# Reading a nanobody interface on a bacterial acylphosphatase, one mutation at a time

## The target and its site

The target was an acylphosphatase from Pseudomonadota, a small enzyme that hydrolyses acylphosphates; the sequence used may be one domain of a longer protein.

Target sequence: MTTHTDTCRRFIVTGRVQGVWYRASTQDQAQSLGLRGQVRNCPDGRVEVIACGAPEALKALEAWLWDGPAEARVRSVDSSPADDPSHPDFVIA

The binder was a nanobody, a single antibody domain that meets its target mainly through three loops, CDR1, CDR2 and CDR3.

Starting binder sequence: QVQLVESGGGLVQAGGSLRLSCAASGSIISIYLTGWYRQAPGKQRELVAAISRRGRIVYADSVKGRFTLSRDNAKNTVYLQMNSLKPEDTAVYYCNVGALRGYWGQGTQVTVSS

Here is the predicted structure of the unmutated complex.
Amino acid sequence: MTTHTDTCRRFIVTGRVQGVWYRASTQDQAQSLGLRGQVRNCPDGRVEVIACGAPEALKALEAWLWDGPAEARVRSVDSSPADDPSHPDFVIA
Amino acid sequence: QVQLVESGGGLVQAGGSLRLSCAASGSIISIYLTGWYRQAPGKQRELVAAISRRGRIVYADSVKGRFTLSRDNAKNTVYLQMNSLKPEDTAVYYCNVGALRGYWGQGTQVTVSS
């Protein structure tokens, strides 16, 4: 039974993170963790992830975001609270 | 085909320790998010600890400081050292590679008596 235990976090990812399949890989990982939300490329070269779900799943996603796909070179991952974007699944925006 | 073989579960008194092991039949734990989930009767399965491809480890708040996850890539094995066990740690513990859509072990029962 789903309860009100979902929280939403924003992760801002910097580094060589665009043009390396980061968004598609993030979607796959988030879906595998049972998280909903979105990932998008920012105009400034960063990747923004908003993910909603169980706190432990969010921590696991954060750990993966520091890795990214093989071609990515992540410099930083900044976490902050986020409003719920109200997606029923995890989408690429 | 990939097999995950779990071991190390059992009955232990509160305050005691157990060490869980999960051996993979292939070199998949160095590629995918790998870790342990647990499910107590009547509760949802929850992540306990996970290690990423490049070695970043996360823990559930309820186990942080008491449990230690480690990985031996040469043996394709992950370990969960569980110290200071509490009755609320009682659950079936599952090894997982690749999160919910990945590979799962059969589960090993951990029972902590007061």

Residues are numbered sequentially along each chain. The structures and outcomes are computed, not measured: each effect on binding is a call made from how a structure prediction model rated the interface. Whether any of these designs really binds is unknown.

The site had two helical stretches. One carried target residues D28, Q29, Q31, S32 and L33. The other ran from target E56 through K59, A60, A63, W64 and W66 to D67, and led into a loop at G68, P69 and A70. So the surface was mixed: acids at D28, E56 and D67, a base at K59, polar groups on the first helix, and small or aromatic residues along the second.

In the starting model, CDR2 of the binder lay along the second helix. Binder S52 H-bonded to target D67, binder R53 and R54 reached D67 through their backbones, and binder R56 lay against target A63 and W66. CDR3 met the first helix, with binder L100 and R101 near target Q31, S32 and L33. Framework residue D61 of the binder formed a salt bridge with target K59.

Each design below was compared with the template, meaning the best design so far.

## CDR2 along the second helix

The opening design carried two CDR2 mutations, S52->K and R56->P. Entry for this variant, predicted verdict: impaired binder. The template was kept. S52 had touched target A63 and H-bonded to D67, while R56 had covered A63 and W66. The model could not place the new side chains reliably, so their contacts can't be described. One likely factor is that proline gave up the long, charged side chain of R56, but the two mutations were not separated.

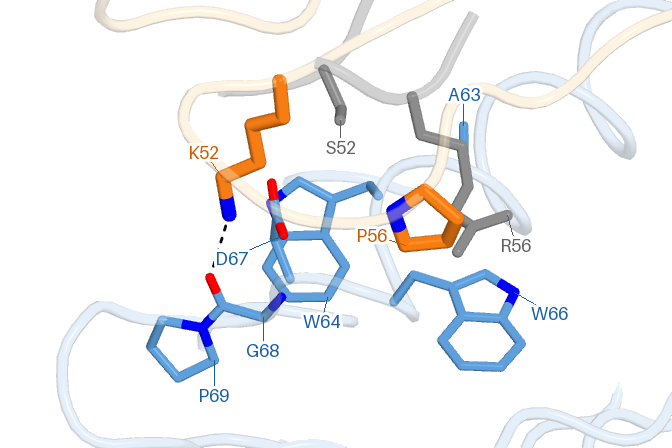
Close-up of S52->K and R56->P near target residues A63, W64, W66 and D67, with the old side chains in gray, the new ones in orange and the target's residues in blue. Dashes in these pictures mark polar contacts in a single prediction; some don't hold up in repeat predictions, and the text doesn't count them.

Next came a single mutation at the same place, S52->M. The S52->M variant showed reduced predicted binding to the target, and the template stayed. Again the new pose was too uncertain to read. What is certain is that methionine has no hydroxyl, so it could not replace the side-chain H-bond that S52 had made to target D67. That loss probably mattered.

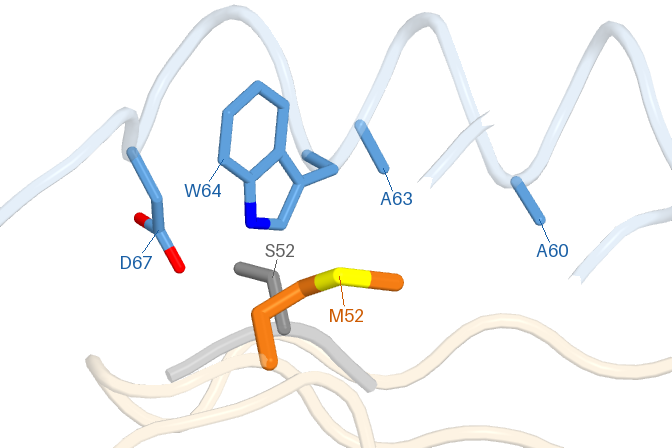
Close-up of S52->M near target residues A60, A63, W64 and D67.

The following design combined S52->T and V58->T in CDR2 with L100->F in CDR3. With these three mutations, predicted binding came out stronger than for the template, and this design became the new template. T52 kept the H-bond to target D67 and touched W64 as well as A63. T58 reached target A60 in addition to K59. F100 made no steady contact, whereas L100 had bonded to S32 through its backbone and covered S32 and L33. Elsewhere, binder R56 gained a salt bridge with D67. Threonine's hydroxyl probably helped at 52, but the three mutations arrived together and none can take the credit alone.

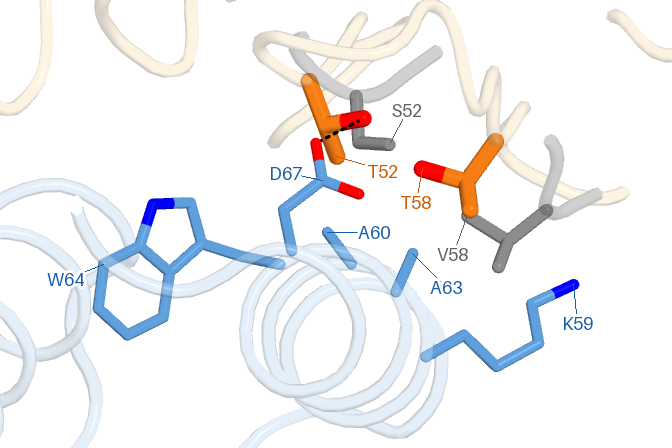
Close-up of S52->T and V58->T near target residues K59, A60, A63, W64 and D67.

## All three loops at once

The next design changed one residue in each loop: L33->K in CDR1, R54->E in CDR2 and R101->K in CDR3. Entry for this variant, predicted verdict: severely impaired binder. The template held. In it, binder L33 had only light contact with target Q29 and W64, R54 lay against D67, and R101 H-bonded to Q31. None of the replacements could be placed with confidence. A plausible contributor is R54->E, which put a negative charge where the neighbor was the acidic D67, though the other two mutations may have done as much.

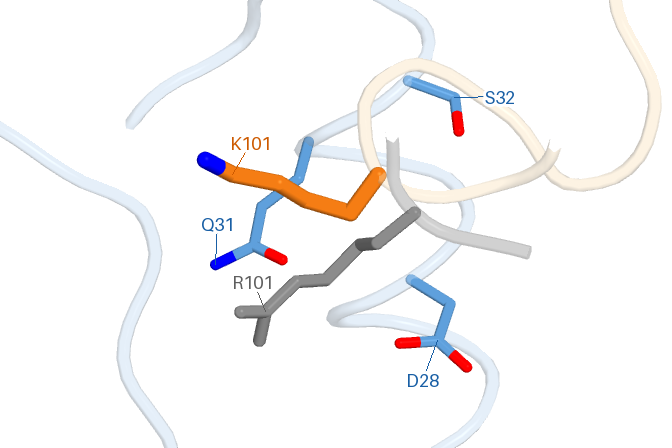
Close-up of R101->K near target residues D28, Q31 and S32, with the variant laid onto the earlier design's pose.

Then a single CDR3 mutation, A99->G. The A99->G variant showed reduced predicted binding to the target, and the template was retained. Position 99 itself changed little, grazing target D28 and Q29 before, and those two plus S32 after. The losses were next door: binder G98 no longer made its backbone H-bond to S32, and R101 came away from Q31. Glycine makes a chain more flexible, which may have loosened this loop, even though binder F100 now touched S32.

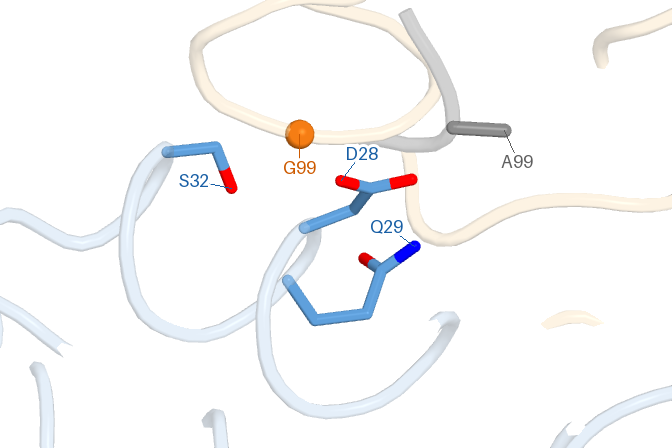
Close-up of A99->G near target residues D28, Q29 and S32, with the old binder laid onto the new pose.

Three mutations followed together: L33->Q in CDR1, with A50->T and T58->N in CDR2. With this set, predicted binding came out weaker than for the template, which carried on unchanged. In the template, L33 and A50 were only lightly engaged, with A50 near target A60, while T58 covered K59 and A60. The variant's pose was unreliable. L33->Q swapped a greasy side chain for a polar one near target W64, a reasonable suspect, but the set can't be untangled.

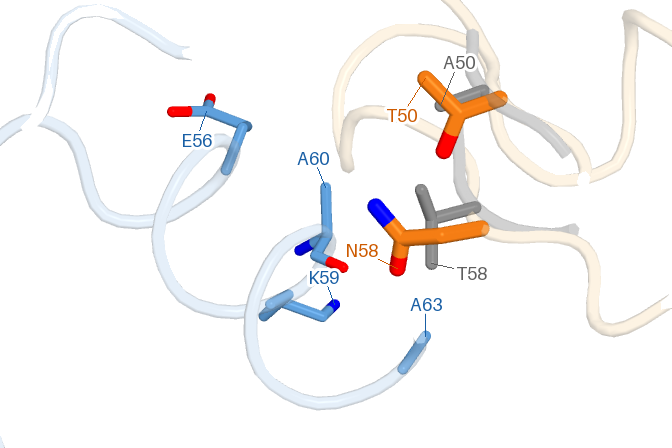
Close-up of T58->N and A50->T near target residues E56, K59, A60 and A63.

Another triple took T58->D in CDR2 with N96->P and A99->G in CDR3. Entry for this variant, predicted verdict: severely impaired binder. The template stood. On charge alone, an aspartate facing target K59 might have looked attractive. But N96 had been H-bonding to target S32, and proline has no side-chain group to replace that bond. This may explain part of the drop; A99->G had already scored worse alone, and the new pose gave no reliable contacts.

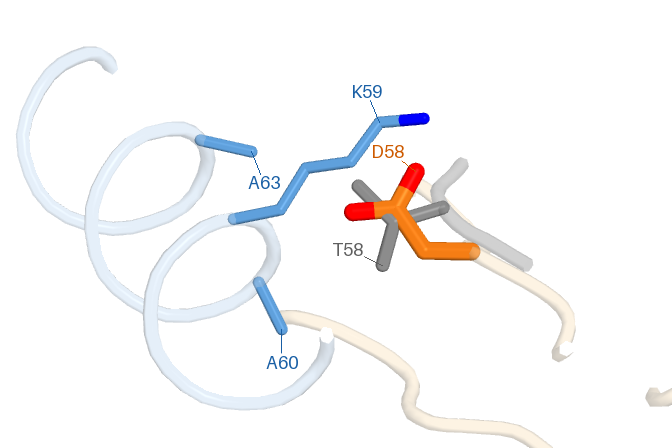
Close-up of T58->D near target residues K59, A60 and A63.

Next to that position sat the single mutation G98->R. The G98->R variant showed much reduced predicted binding to the target, so the template was kept. G98 had no side chain and made a backbone H-bond to target S32. No dependable pose came back for R98. Arginine is far larger than glycine, and it probably did not fit where the loop ran close to the first helix.

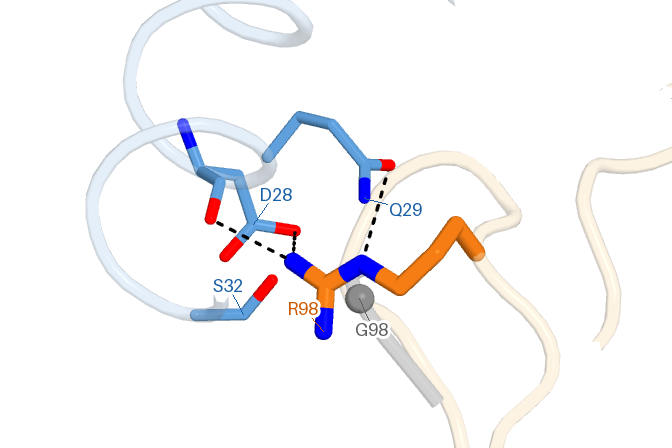
Close-up of G98->R near target residues D28, Q29 and S32.

## Position 54, beside D67

Attention now moved to CDR2 with R54->I. With R54->I, predicted binding came out weaker than for the template, which stayed in place. In the template, R54 bonded to target D67 through its backbone and lay against it, with its positive charge close to target R73. I54 kept both D67 contacts and removed the like charge near R73. Binder Y37 gained contact with target L33, while G98 lost its backbone bond to S32. The contacts at 54 do not explain the decline.

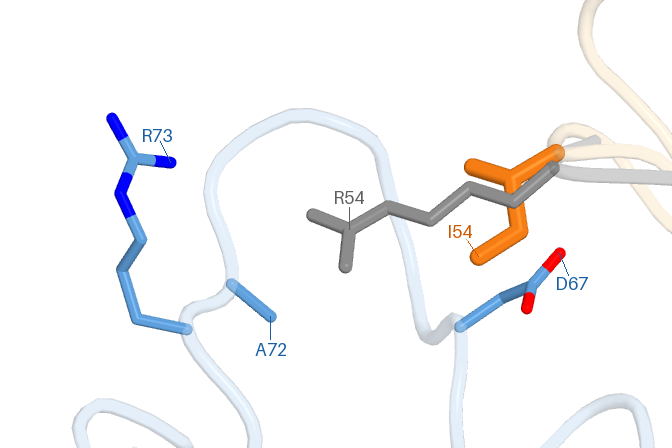
Close-up of R54->I near target residues D67, A72 and R73.

The same position then took an aromatic residue, R54->Y. Entry for this variant, predicted verdict: severely impaired binder. The template did not change. The contacts at stake were again those with target D67, and the model offered no trustworthy position for Y54. Tyrosine's bulky, rigid ring may have been hard to accommodate here.

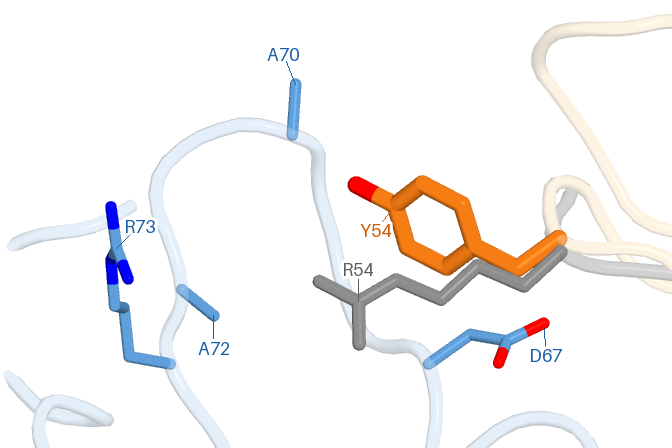
Close-up of R54->Y near target residues D67, A70, A72 and R73.

A further design paired R54->K with A50->I, both in CDR2. This variant showed much reduced predicted binding to the target, and the template remained. Lysine kept the positive charge of R54, so charge at 54 is not an obvious culprit. A50 was a small residue grazing target A60, and isoleucine is considerably larger, so crowding there is possible. With no reliable pose and two mutations, that stays a guess.

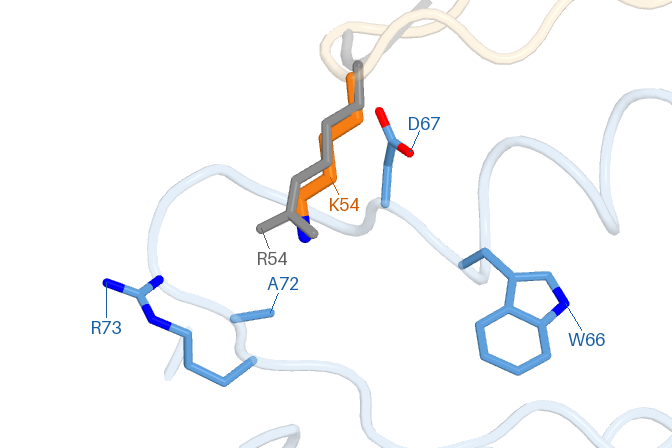
Close-up of R54->K near target residues W66, D67, A72 and R73.

## The CDR3 tip and the edge of CDR2

At the CDR3 tip came R101->G. With R101->G, predicted binding came out about equal to the template, which was not replaced. R101 had H-bonded to target Q31 and lain against it; G101 kept only a light touch on D28. Meanwhile, binder G98 moved its backbone H-bond from S32 to Q29. The prediction suggests that the arginine's contacts with Q31 were worth little overall in this template.

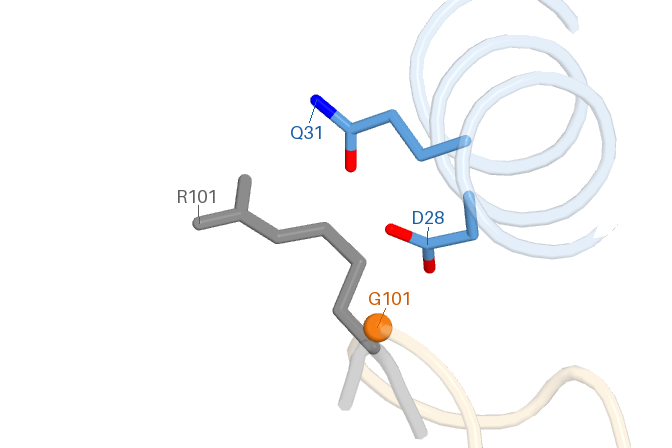
Close-up of R101->G near target residues D28 and Q31.

Three CDR2 mutations came next: T52->K, R54->E and Y59->N. Entry for this variant, predicted verdict: severely impaired binder. The template survived. It had T52 H-bonded to target D67 and in contact with A63 and W64, R54 against D67, and Y59 lightly touching K59. None of the three new residues had a dependable pose. Glutamate once more brought a negative charge toward acidic D67, a likely problem, but not one this set can isolate.

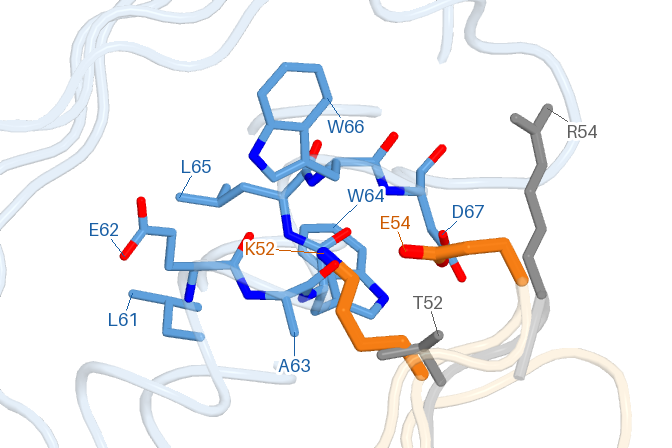
Close-up of T52->K and R54->E near target residues L61, E62, A63, W64, L65, W66 and D67, with the variant laid onto the earlier design's pose.

Back at the CDR3 tip, the mutation was R101->T. The R101->T variant showed unchanged predicted binding to the target, and the template was left alone. T101 gave up the H-bond to target Q31 and only skimmed D28, Q31 and S32. Binder Y59 gained a backbone H-bond to K59, and R54 no longer sat near R73. As with glycine, losing the arginine had little net effect, perhaps because its contacts were replaceable.

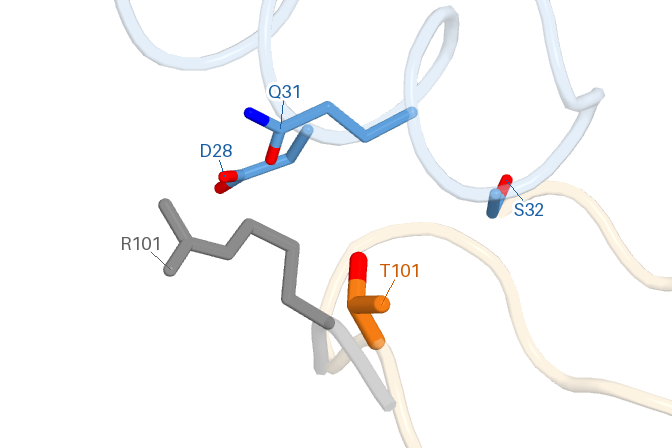
Close-up of R101->T near target residues D28, Q31 and S32.

Two mutations then came together, R54->M in CDR2 and A99->R in CDR3. With this pair, predicted binding came out stronger than for the template, and the design took over as the new template. M54 kept the backbone H-bond to target D67 and its contact there. R99 formed a salt bridge with target D28, where A99 had only grazed the helix. Binder L33 now touched target A60 and R101 touched S32, although G98 lost its backbone bond to S32. The new pairing of opposite charges at D28 is the clearest gain, but the pair was not split.

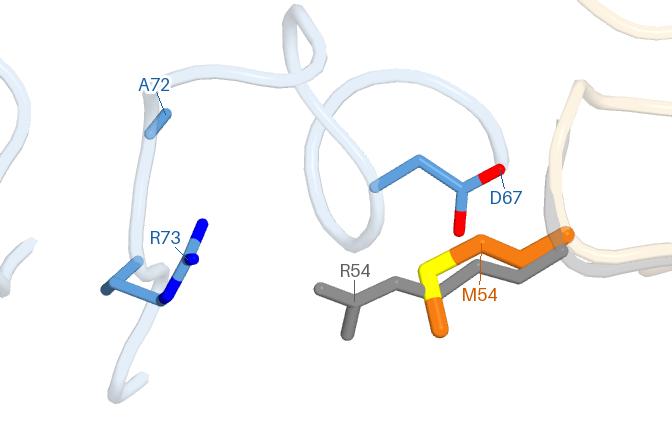
Close-up of R54->M near target residues D67, A72 and R73.

In this new setting, G98->R was tried again. Entry for this variant, predicted verdict: severely impaired binder. The template was retained. G98 now lightly touched target D28, Q29 and S32, and again R98 could not be placed with confidence. Target D28 is acidic, yet a positive charge nearby brought no predicted benefit. The size of arginine remains the simplest explanation in both settings.

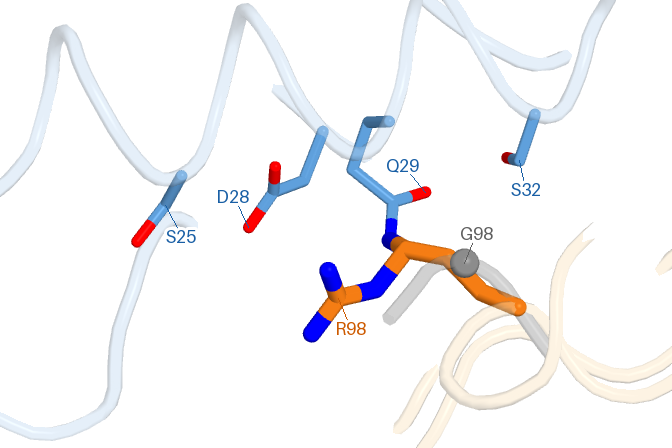
Close-up of G98->R near target residues S25, D28, Q29 and S32.

## Fine changes at 54, 50 and 98

Position 54 came up again with M54->L. The M54->L variant showed improved predicted binding to the target and became the template. Both residues are hydrophobic and similar in size, and both made the same contacts with target D67: a backbone H-bond and close packing. The listed contacts therefore do not explain the gain.

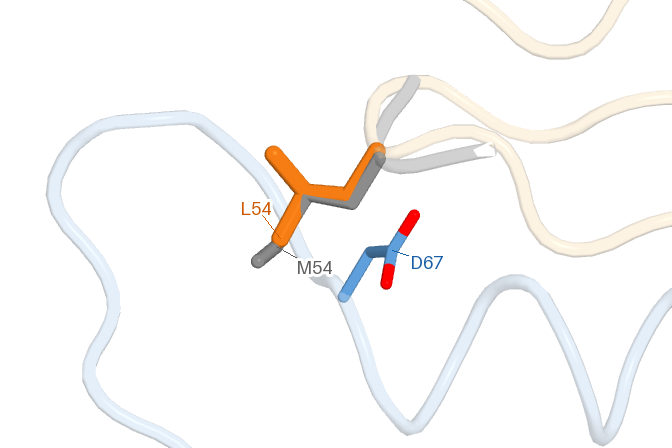
Close-up of M54->L near target residue D67.

Deeper in CDR2, the mutation was A50->T. With A50->T, predicted binding came out weaker than for the template, which was kept. T50 made firmer contact with target A60 than A50 had. But binder L33 lost its own contact with A60, and binder E46 no longer sat near the like-charged E56. The larger threonine may have displaced L33, trading one contact for another.

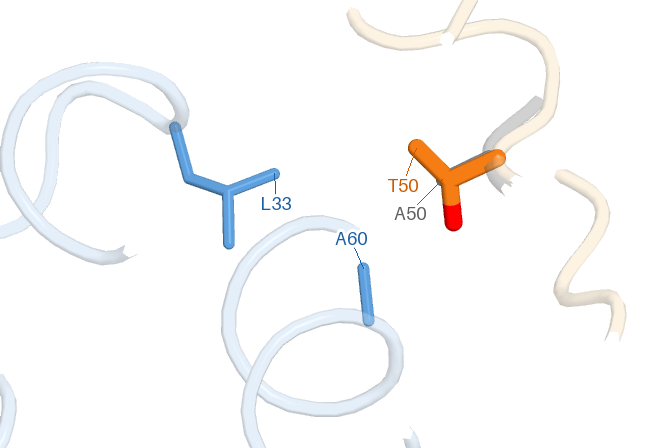
Close-up of A50->T near target residues L33 and A60.

At the CDR3 position that had twice been given arginine, the mutation was G98->T. Entry for this variant, predicted verdict: improved binder. It was carried forward as the template. G98 had offered target S32 a backbone H-bond, and that was lost. In exchange, T98 touched D28, Q29 and S32 and H-bonded to Q29. Binder L33 also shifted, leaving target L33 and A60 and settling against Q29. Threonine's small polar side chain probably suited this polar helix, giving it a bond that glycine has no side chain to make.

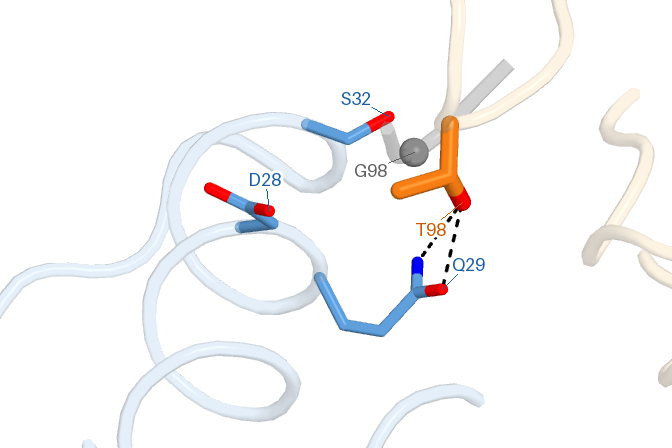
Close-up of G98->T near target residues D28, Q29 and S32.

## The best design

That G98->T design was the overall best, and it was predicted to bind far better than the starting binder. It carried S52->T, R54->L, V58->T, G98->T, A99->R and L100->F.

Final binder sequence: QVQLVESGGGLVQAGGSLRLSCAASGSIISIYLTGWYRQAPGKQRELVAAITRLGRITYADSVKGRFTLSRDNAKNTVYLQMNSLKPEDTAVYYCNVTRFRGYWGQGTQVTVSS

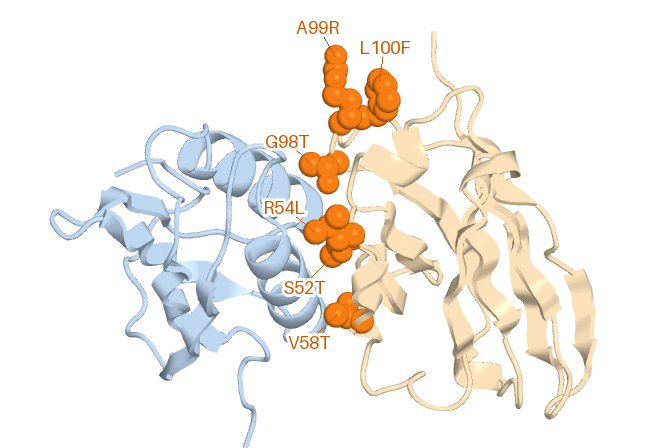
The whole final complex, with the target in pale blue, the binder in pale orange and the side chains that differ from the start as orange spheres.

## What this target wants from a binder

The predictions favor a CDR2 that holds target D67 and a CDR3 that meets the polar face around D28, Q29 and S32.

At binder position 52, they favor a small side chain with a hydroxyl. Threonine kept the H-bond to D67, methionine scored worse on its own, and lysine appeared only in sets that failed. At 54, they favor leucine. It beat methionine directly, while isoleucine and tyrosine each fell short of arginine. Being hydrophobic is therefore not enough, and the contacts don't say why. Glutamate and lysine failed there only in company. Arginine at 56 looks worth keeping for its modelled contacts with A63, W66 and D67, though its one replacement, proline, came with another mutation.

At 98, the predictions favor a small polar residue: threonine improved on glycine, and arginine was far worse in two templates. At 99, glycine was worse than alanine, while arginine entered a better design alongside R54->M, so its own share is unknown. In the final model, the salt bridge to D28 came from binder R101 instead. Glycine and threonine had matched arginine at 101 earlier, but neither was retested once that salt bridge was present.

Alanine at 50 is best left small, since threonine was worse alone. Leucine at 33 and threonine at 58 both sit in the final interface, but the evidence for them comes only from combined mutations. The same doubt covers phenylalanine at 100, which has no listed contact. Binder D61, with its salt bridge to target K59, was never varied.

What to avoid, on these predictions, is bulk at 98, loss of the hydroxyl at 52, and, more tentatively, negative charge at 54 beside D67.